# Designing a minibinder for a ribosomal protein L7Ae-like protein

The target is a ribosomal protein L7Ae-like protein from the Terrabacteria group.

Target sequence: MTNDKGLQDARIKIGTKQTMRMVETGQADEVYVAQDAEQHLISKIVQLCSKHSVRITYVDTMKELGKACGIEVGSAMAVVLK

Starting binder sequence: SNFKKSTIKLTIKIIDIMIEGGNPPTDEERKIAASALKILEEAAKEGDEDAKKQIKKIRKRFF

Every structure and binding outcome described here is computed rather than measured.

## The binder's helices

Trial 1 makes I14→Y/M18→S in the starting design, the first template. In binder helix 1, I14 rests against target I12, A68 and C69, and M18 against target L7. This binder is predicted to bind far more weakly than the template, which is kept. The variant cannot be placed reliably on the target. Tyrosine may be too bulky, or serine may give up a useful nonpolar contact.

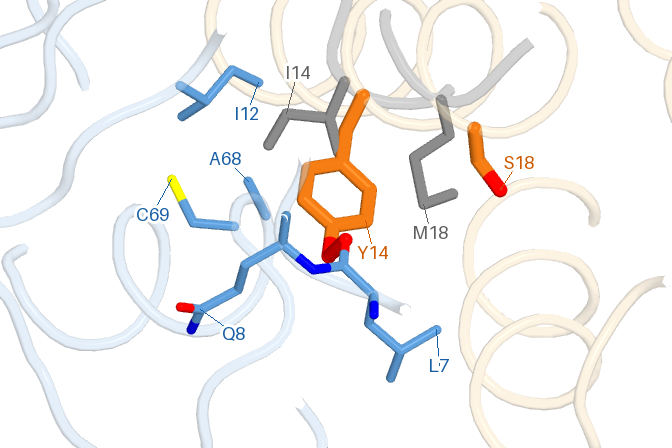
I14→Y/M18→S near target L7, I12, A68 and C69, with old side chains gray, new ones orange and target residues blue. Here and below, any dashes link polar atoms that lie close in one sampled model; a bond that most other predictions lack is treated as absent in the text.

Trial 2 makes E29→T in helix 2, where the glutamate has no consistent target partner. Due to this mutation, the modelled interaction is reinforced, and the variant becomes the template. T29 only grazes target G6, and binder K9 now lies near the similarly charged target R55, so the contacts do not explain the gain.

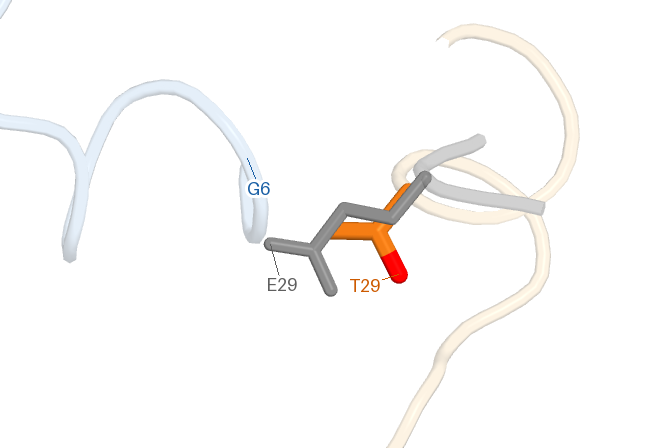
E29→T near target G6.

Trial 3 makes S6→K/L10→V/K13→A along helix 1. S6 hydrogen-bonds to the backbone of target Y58 and touches V59, L10 lies against target Y32 and A68, and K13 meets target V80 near the positive R11. In this variant, the predicted hold on the target is far weaker, and the template stays. No dependable bound arrangement emerges. Losing a backbone hydrogen bond and shortening two contacting side chains could each contribute.

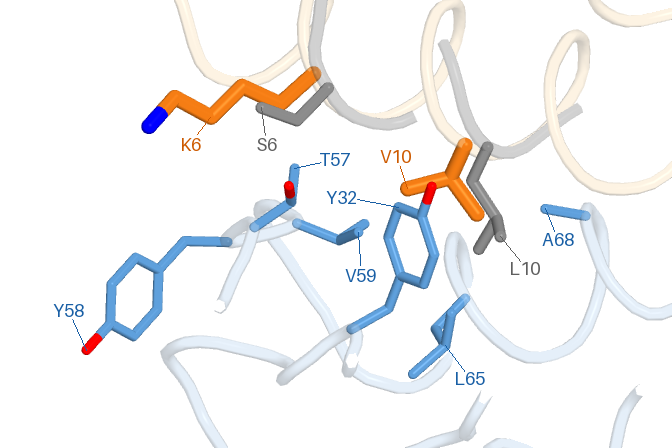
L10→V and S6→K near target Y32, Y58, V59 and A68.

## The loops flanking helix 1

Trial 4 makes K4→M in the binder's N-terminal loop, where K4 brushes target D60. The binder ends up with about the same predicted affinity, and the mutation is set aside. M4 finds no regular partner, although binder I14 and E28 now reach target L7 and K5, respectively. The lysine's light contact seems to matter little here.

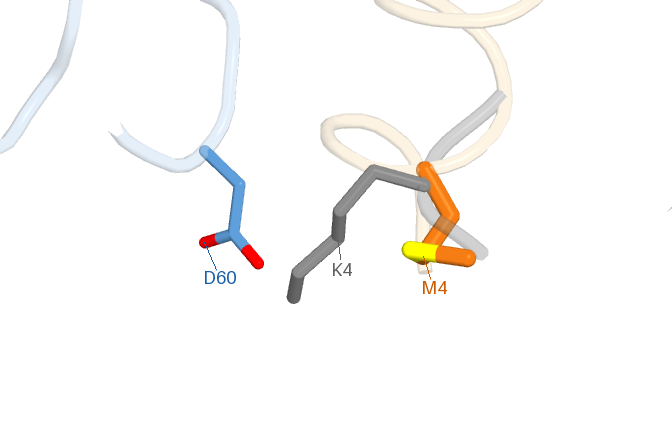
K4→M near target D60.

Trial 5 evaluates N23→E in the loop after helix 1, where N23 hydrogen-bonds to target D9. This binder is expected to bind about as strongly as the template, which is retained. The hydrogen bond gives way to neighboring negative charges, perhaps tolerated because water screens them.

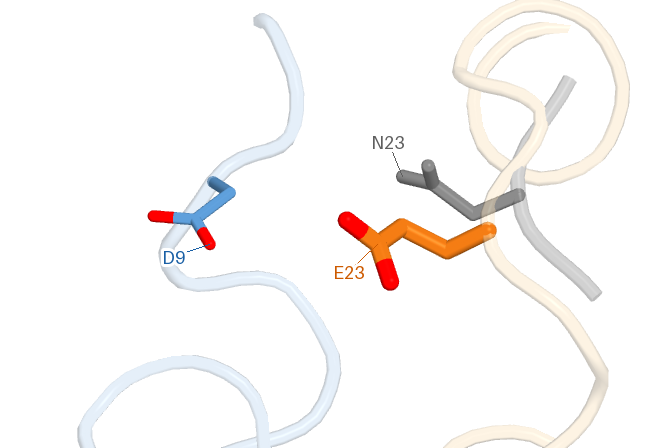
N23→E near target D9.

Trial 6 makes F3→R in the N-terminal loop, where the template's F3 has no lasting target contact. The modelled interaction is essentially undisturbed, and arginine is not adopted. R3 lies against target D60 and forms a salt bridge with it, while binder I14 gains contact with target L7. The bridge may only repay the cost of drawing its charges away from water.

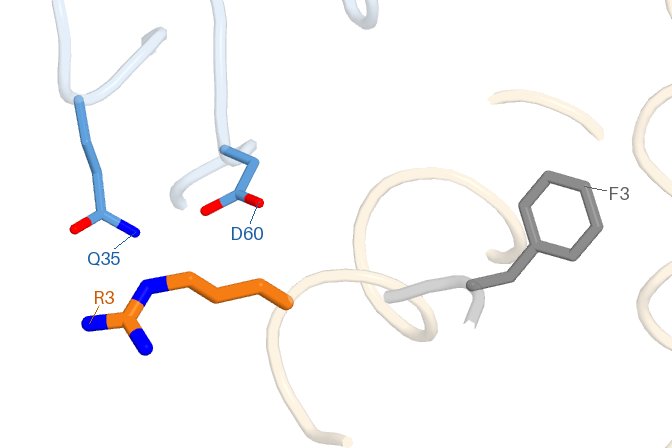
F3→R near target Q35 and D60, with the old binder superimposed on the new pose.

Trial 7 changes both loops with S1→Q/N23→D. S1 has no regular partner, while N23 has its hydrogen bond to target D9. In this variant, the computed hold is about the same, so the template stands. Q1 skims target Y58, D23 loses touch with the target, and binder I14 again reaches target L7. Together with trial 5, this suggests that the bond to D9 is dispensable.

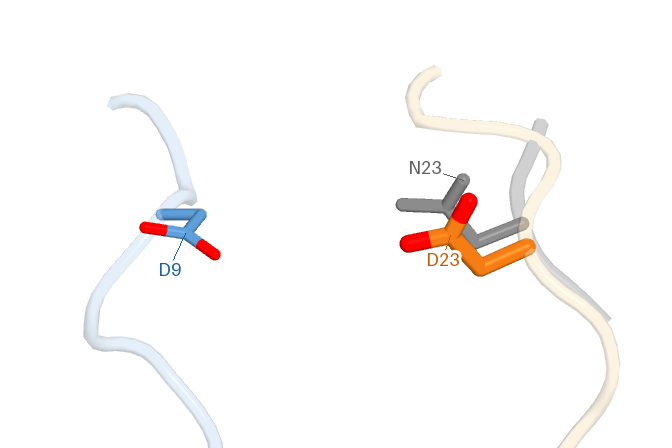
N23→D near target D9.

## The contact face of helix 1 and its surroundings

Trial 8 makes K4→L/L10→V/I17→D. K4 brushes target D60, L10 meets target Y32 and A68, and I17, also in helix 1, covers target A10, R11 and V80. The binder ends up with far worse predicted binding, and the mutations are dropped. Its position on the target is uncertain. Since K4 tolerates methionine, suspicion falls on the helix: aspartate brings charge to a largely nonpolar contact, and valine has less reach than leucine.

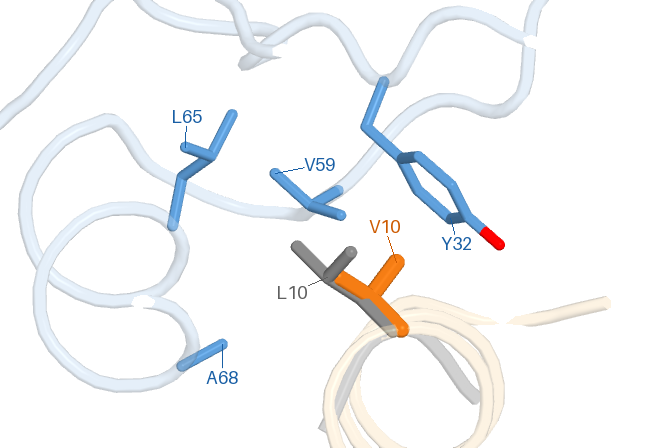
L10→V near target Y32, V59, L65 and A68, with the variant superimposed on the earlier design's pose.

Trial 9 evaluates I14→W/E28→Y. I14 sits against target I12, A68 and C69, while E28 in helix 2 just reaches target G6. This binder is predicted to bind far more weakly than the template and is discarded. There is no reliable complex to inspect. The parallel with trial 1 suggests that position 14 lacks room for an aromatic ring, although each trial includes a second mutation.

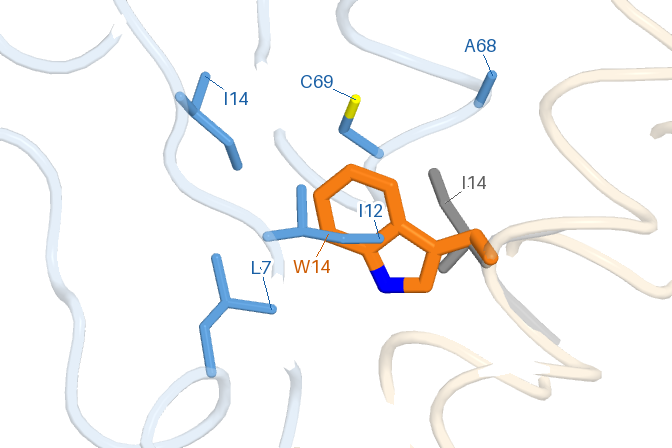
Binder I14→W near target L7, I12, A68 and C69.

Trial 10 makes K9→M in helix 1, where the lysine lies near the positive target R55. The predicted interaction is largely undisturbed, and the template keeps K9. M9 removes the pairing of like charges but makes no consistent contact, which suggests that any repulsion is mild.

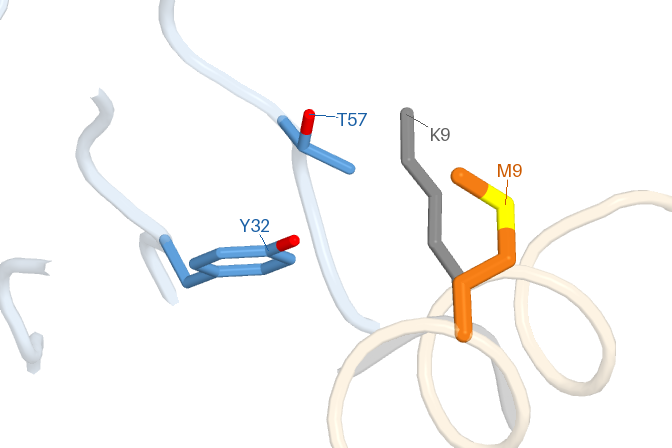
K9→M near target Y32 and T57.

Trial 11 makes F3→Y/T11→A. F3 lacks a stable partner, and T11 in helix 1 lightly touches target A68. In this variant, the predicted hold on the target is stronger, and both mutations enter the template. Y3 hydrogen-bonds to target Q35 and lies against Q35, Y58, V59 and D60, while A11 settles onto target A68. Tyrosine may secure the loop, and the small, helix-favoring alanine may allow a closer fit, but their contributions cannot be separated.

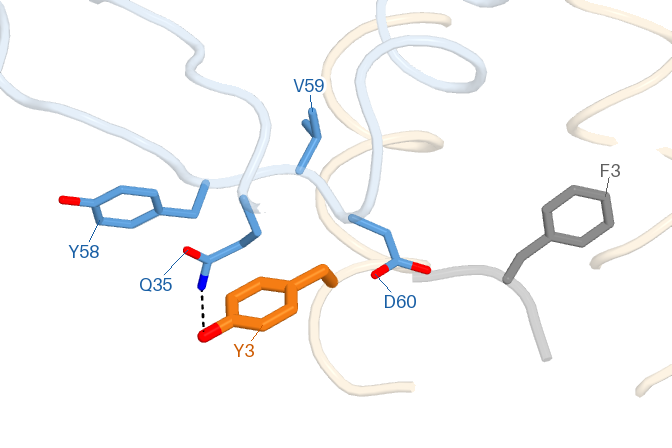
F3→Y near target Q35, Y58, V59 and D60, with the old binder superimposed on the new pose.

Trial 12 makes S1→R/L10→F/K13→I. S1 has no regular partner, L10 meets target Y32 and A68, and K13 rests on target V80 near R11. The binder ends up binding far worse in the prediction, so the template is unchanged. R1 stays unengaged, and I13 only grazes target Y32 and V80. F10 keeps leucine's partners and adds target I12, L65 and C69. Binder I14 gains target A68 and binder I32 gains target C69, but A11 loses its contact with A68. The ring may disturb how the helix sits, or the lysine may be missed. Added contacts need not mean a better fit.

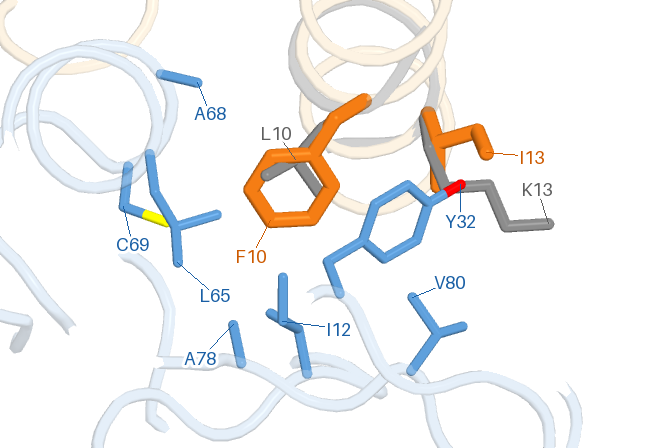
L10→F/K13→I near target I12, Y32, L65, A68, C69 and V80.

## Around target residues 67 to 72

Trial 13 evaluates K9→T/I32→F. In the current template, K9 forms a salt bridge with target E30 while remaining near R55, and I32 in helix 2 lies against target G6 and L7. This binder is computed to bind far more weakly than the template and is not kept. T9 brushes target Y32, and F32 meets target L7, C69 and G70. Binder T7 gains target A68, and K13 takes over the bridge to E30, near R55. However, binder E20 loses its salt bridge to target R11, S35 its hydrogen bond to the target K67 backbone, and I39 its contact with target A68. Phenylalanine may be shifting the binder, though K9→T could share the blame.

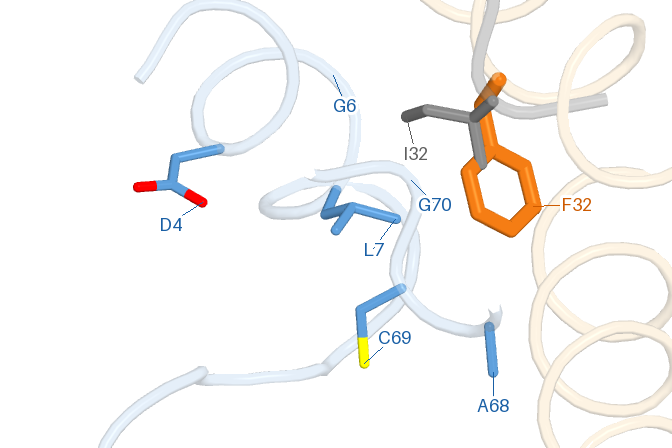
I32→F near target G6, L7, C69 and G70.

Trial 14 makes I14→T alone, replacing a side chain that now touches target I12 and C69. Due to this mutation, the predicted interaction is greatly reinforced, and the variant becomes the template. T14 contacts target L7 and C69 and hydrogen-bonds to the backbone of A68. Binder T7 gains a hydrogen bond to target E64, and L10 reaches target L65 and C69, while Y3 lets go of target Q35 and Y58. Threonine probably suits a tight site by offering a hydroxyl to the backbone while keeping some nonpolar contact. That reading also fits the results with tyrosine and tryptophan.

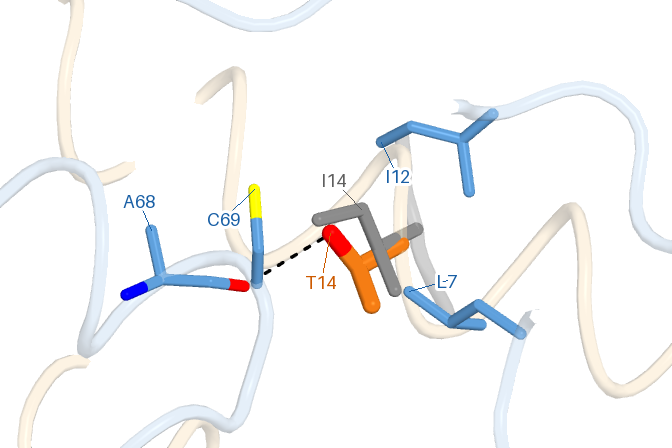
I14→T near target L7, I12, A68 and C69.

Trial 15 makes N23→L/S35→R/K38→E. In helix 2, S35 hydrogen-bonds to the backbone of target K67 and touches G70. Neither K38 in that helix nor loop residue N23 has a consistent partner in this template. In the variant, the modelled hold is stronger, and all three mutations are carried forward. R35 hydrogen-bonds to the backbone of target G70, extends along G70, I71 and E72, and forms a salt bridge with E72. E38 lies against target K67 and pairs with its charge, while L23 skims target G6 and L7. The complementary charges are a plausible cause, but no mutation is tested alone.

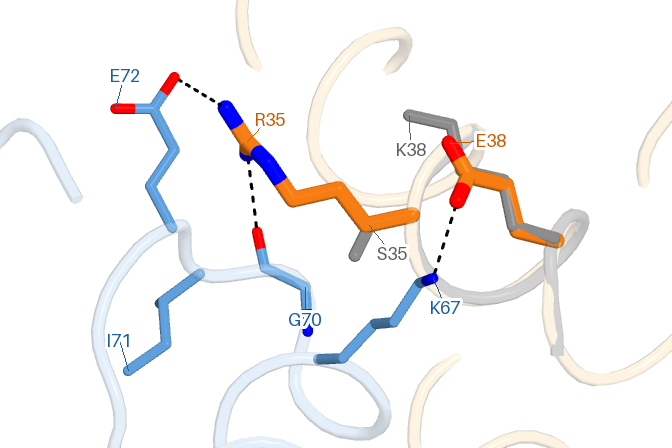
S35→R and K38→E near target K67, G70, I71 and E72.

## The loop leading into helix 2

Trial 16 makes T26→D at a binder loop position with no sustained target contact. The binder ends up with about the same predicted affinity, and the template keeps T26. D26 is also unengaged, although binder E20 now leans on target R11. This position probably lies too far outside the interface for the swap to matter.

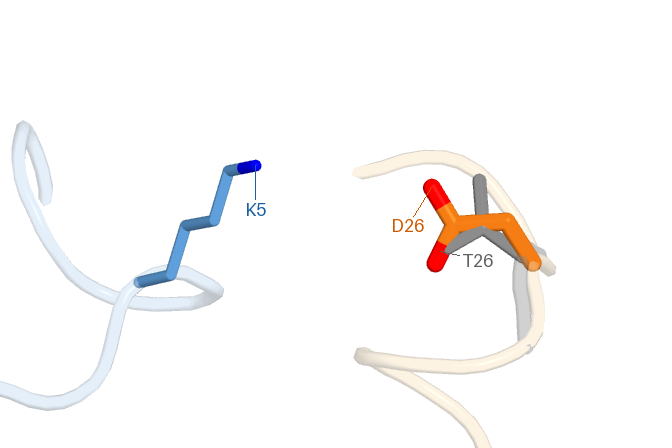
T26→D with target K5.

## The whole interface

The best design is the template from trial 15, carrying F3→Y/T11→A/I14→T/N23→L/E29→T/S35→R/K38→E. It is predicted to bind far better than the starting design, and its interface is modelled with confidence.

Final binder sequence: SNYKKSTIKLAIKTIDIMIEGGLPPTDETRKIAARALEILEEAAKEGDEDAKKQIKKIRKRFF

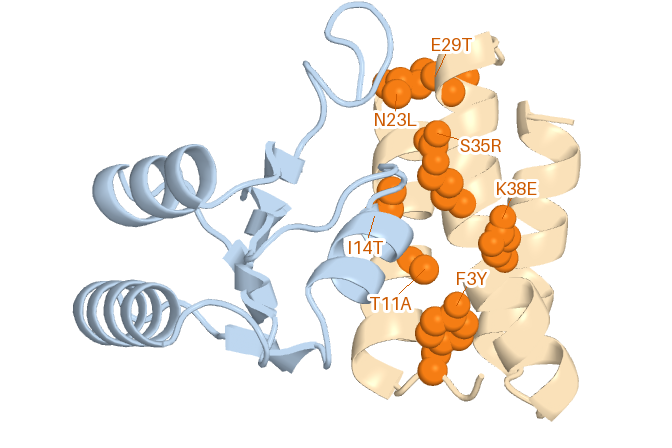
The final complex, with the target pale blue, the binder pale orange and side chains that differ from the start shown as orange spheres.

The predictions favor a closely fitted helix 1 over target A68 and C69. The clearest preference is for threonine at binder position 14, small and able to hydrogen-bond to the A68 backbone. Around it, the best design has leucine at 10 against target Y32, L65, A68 and C69, alanine at 11 against A68, and isoleucine at 17 over target A10, R11, I12 and V80. Nonpolar binder M18 and I32 cover target L7, and the long side chain of K13 rests on target V80.

At the edges, the favored design matches polar groups. Binder S6 hydrogen-bonds to the target Y58 backbone, T7 to target E64, and Y3 now to target K67. Binder K4, K9, R35 and E38 pair with target D60, E30, E72 and K67, respectively, although an added salt bridge does not always improve predicted binding. Threonine is also favored at binder position 29, for unclear reasons, while positions 1, 4, 23 and 26 tolerate some change.

The predictions disfavor designs with aromatic rings at binder positions 10, 14 or 32, valine at 10, aspartate at 17, or replacements for S6, K13 or M18. Each of these warnings comes from combined mutations, so none is established individually. Together they point toward a compact, mostly nonpolar center, with hydrogen bonds to the target's backbone and complementary charges around the rim.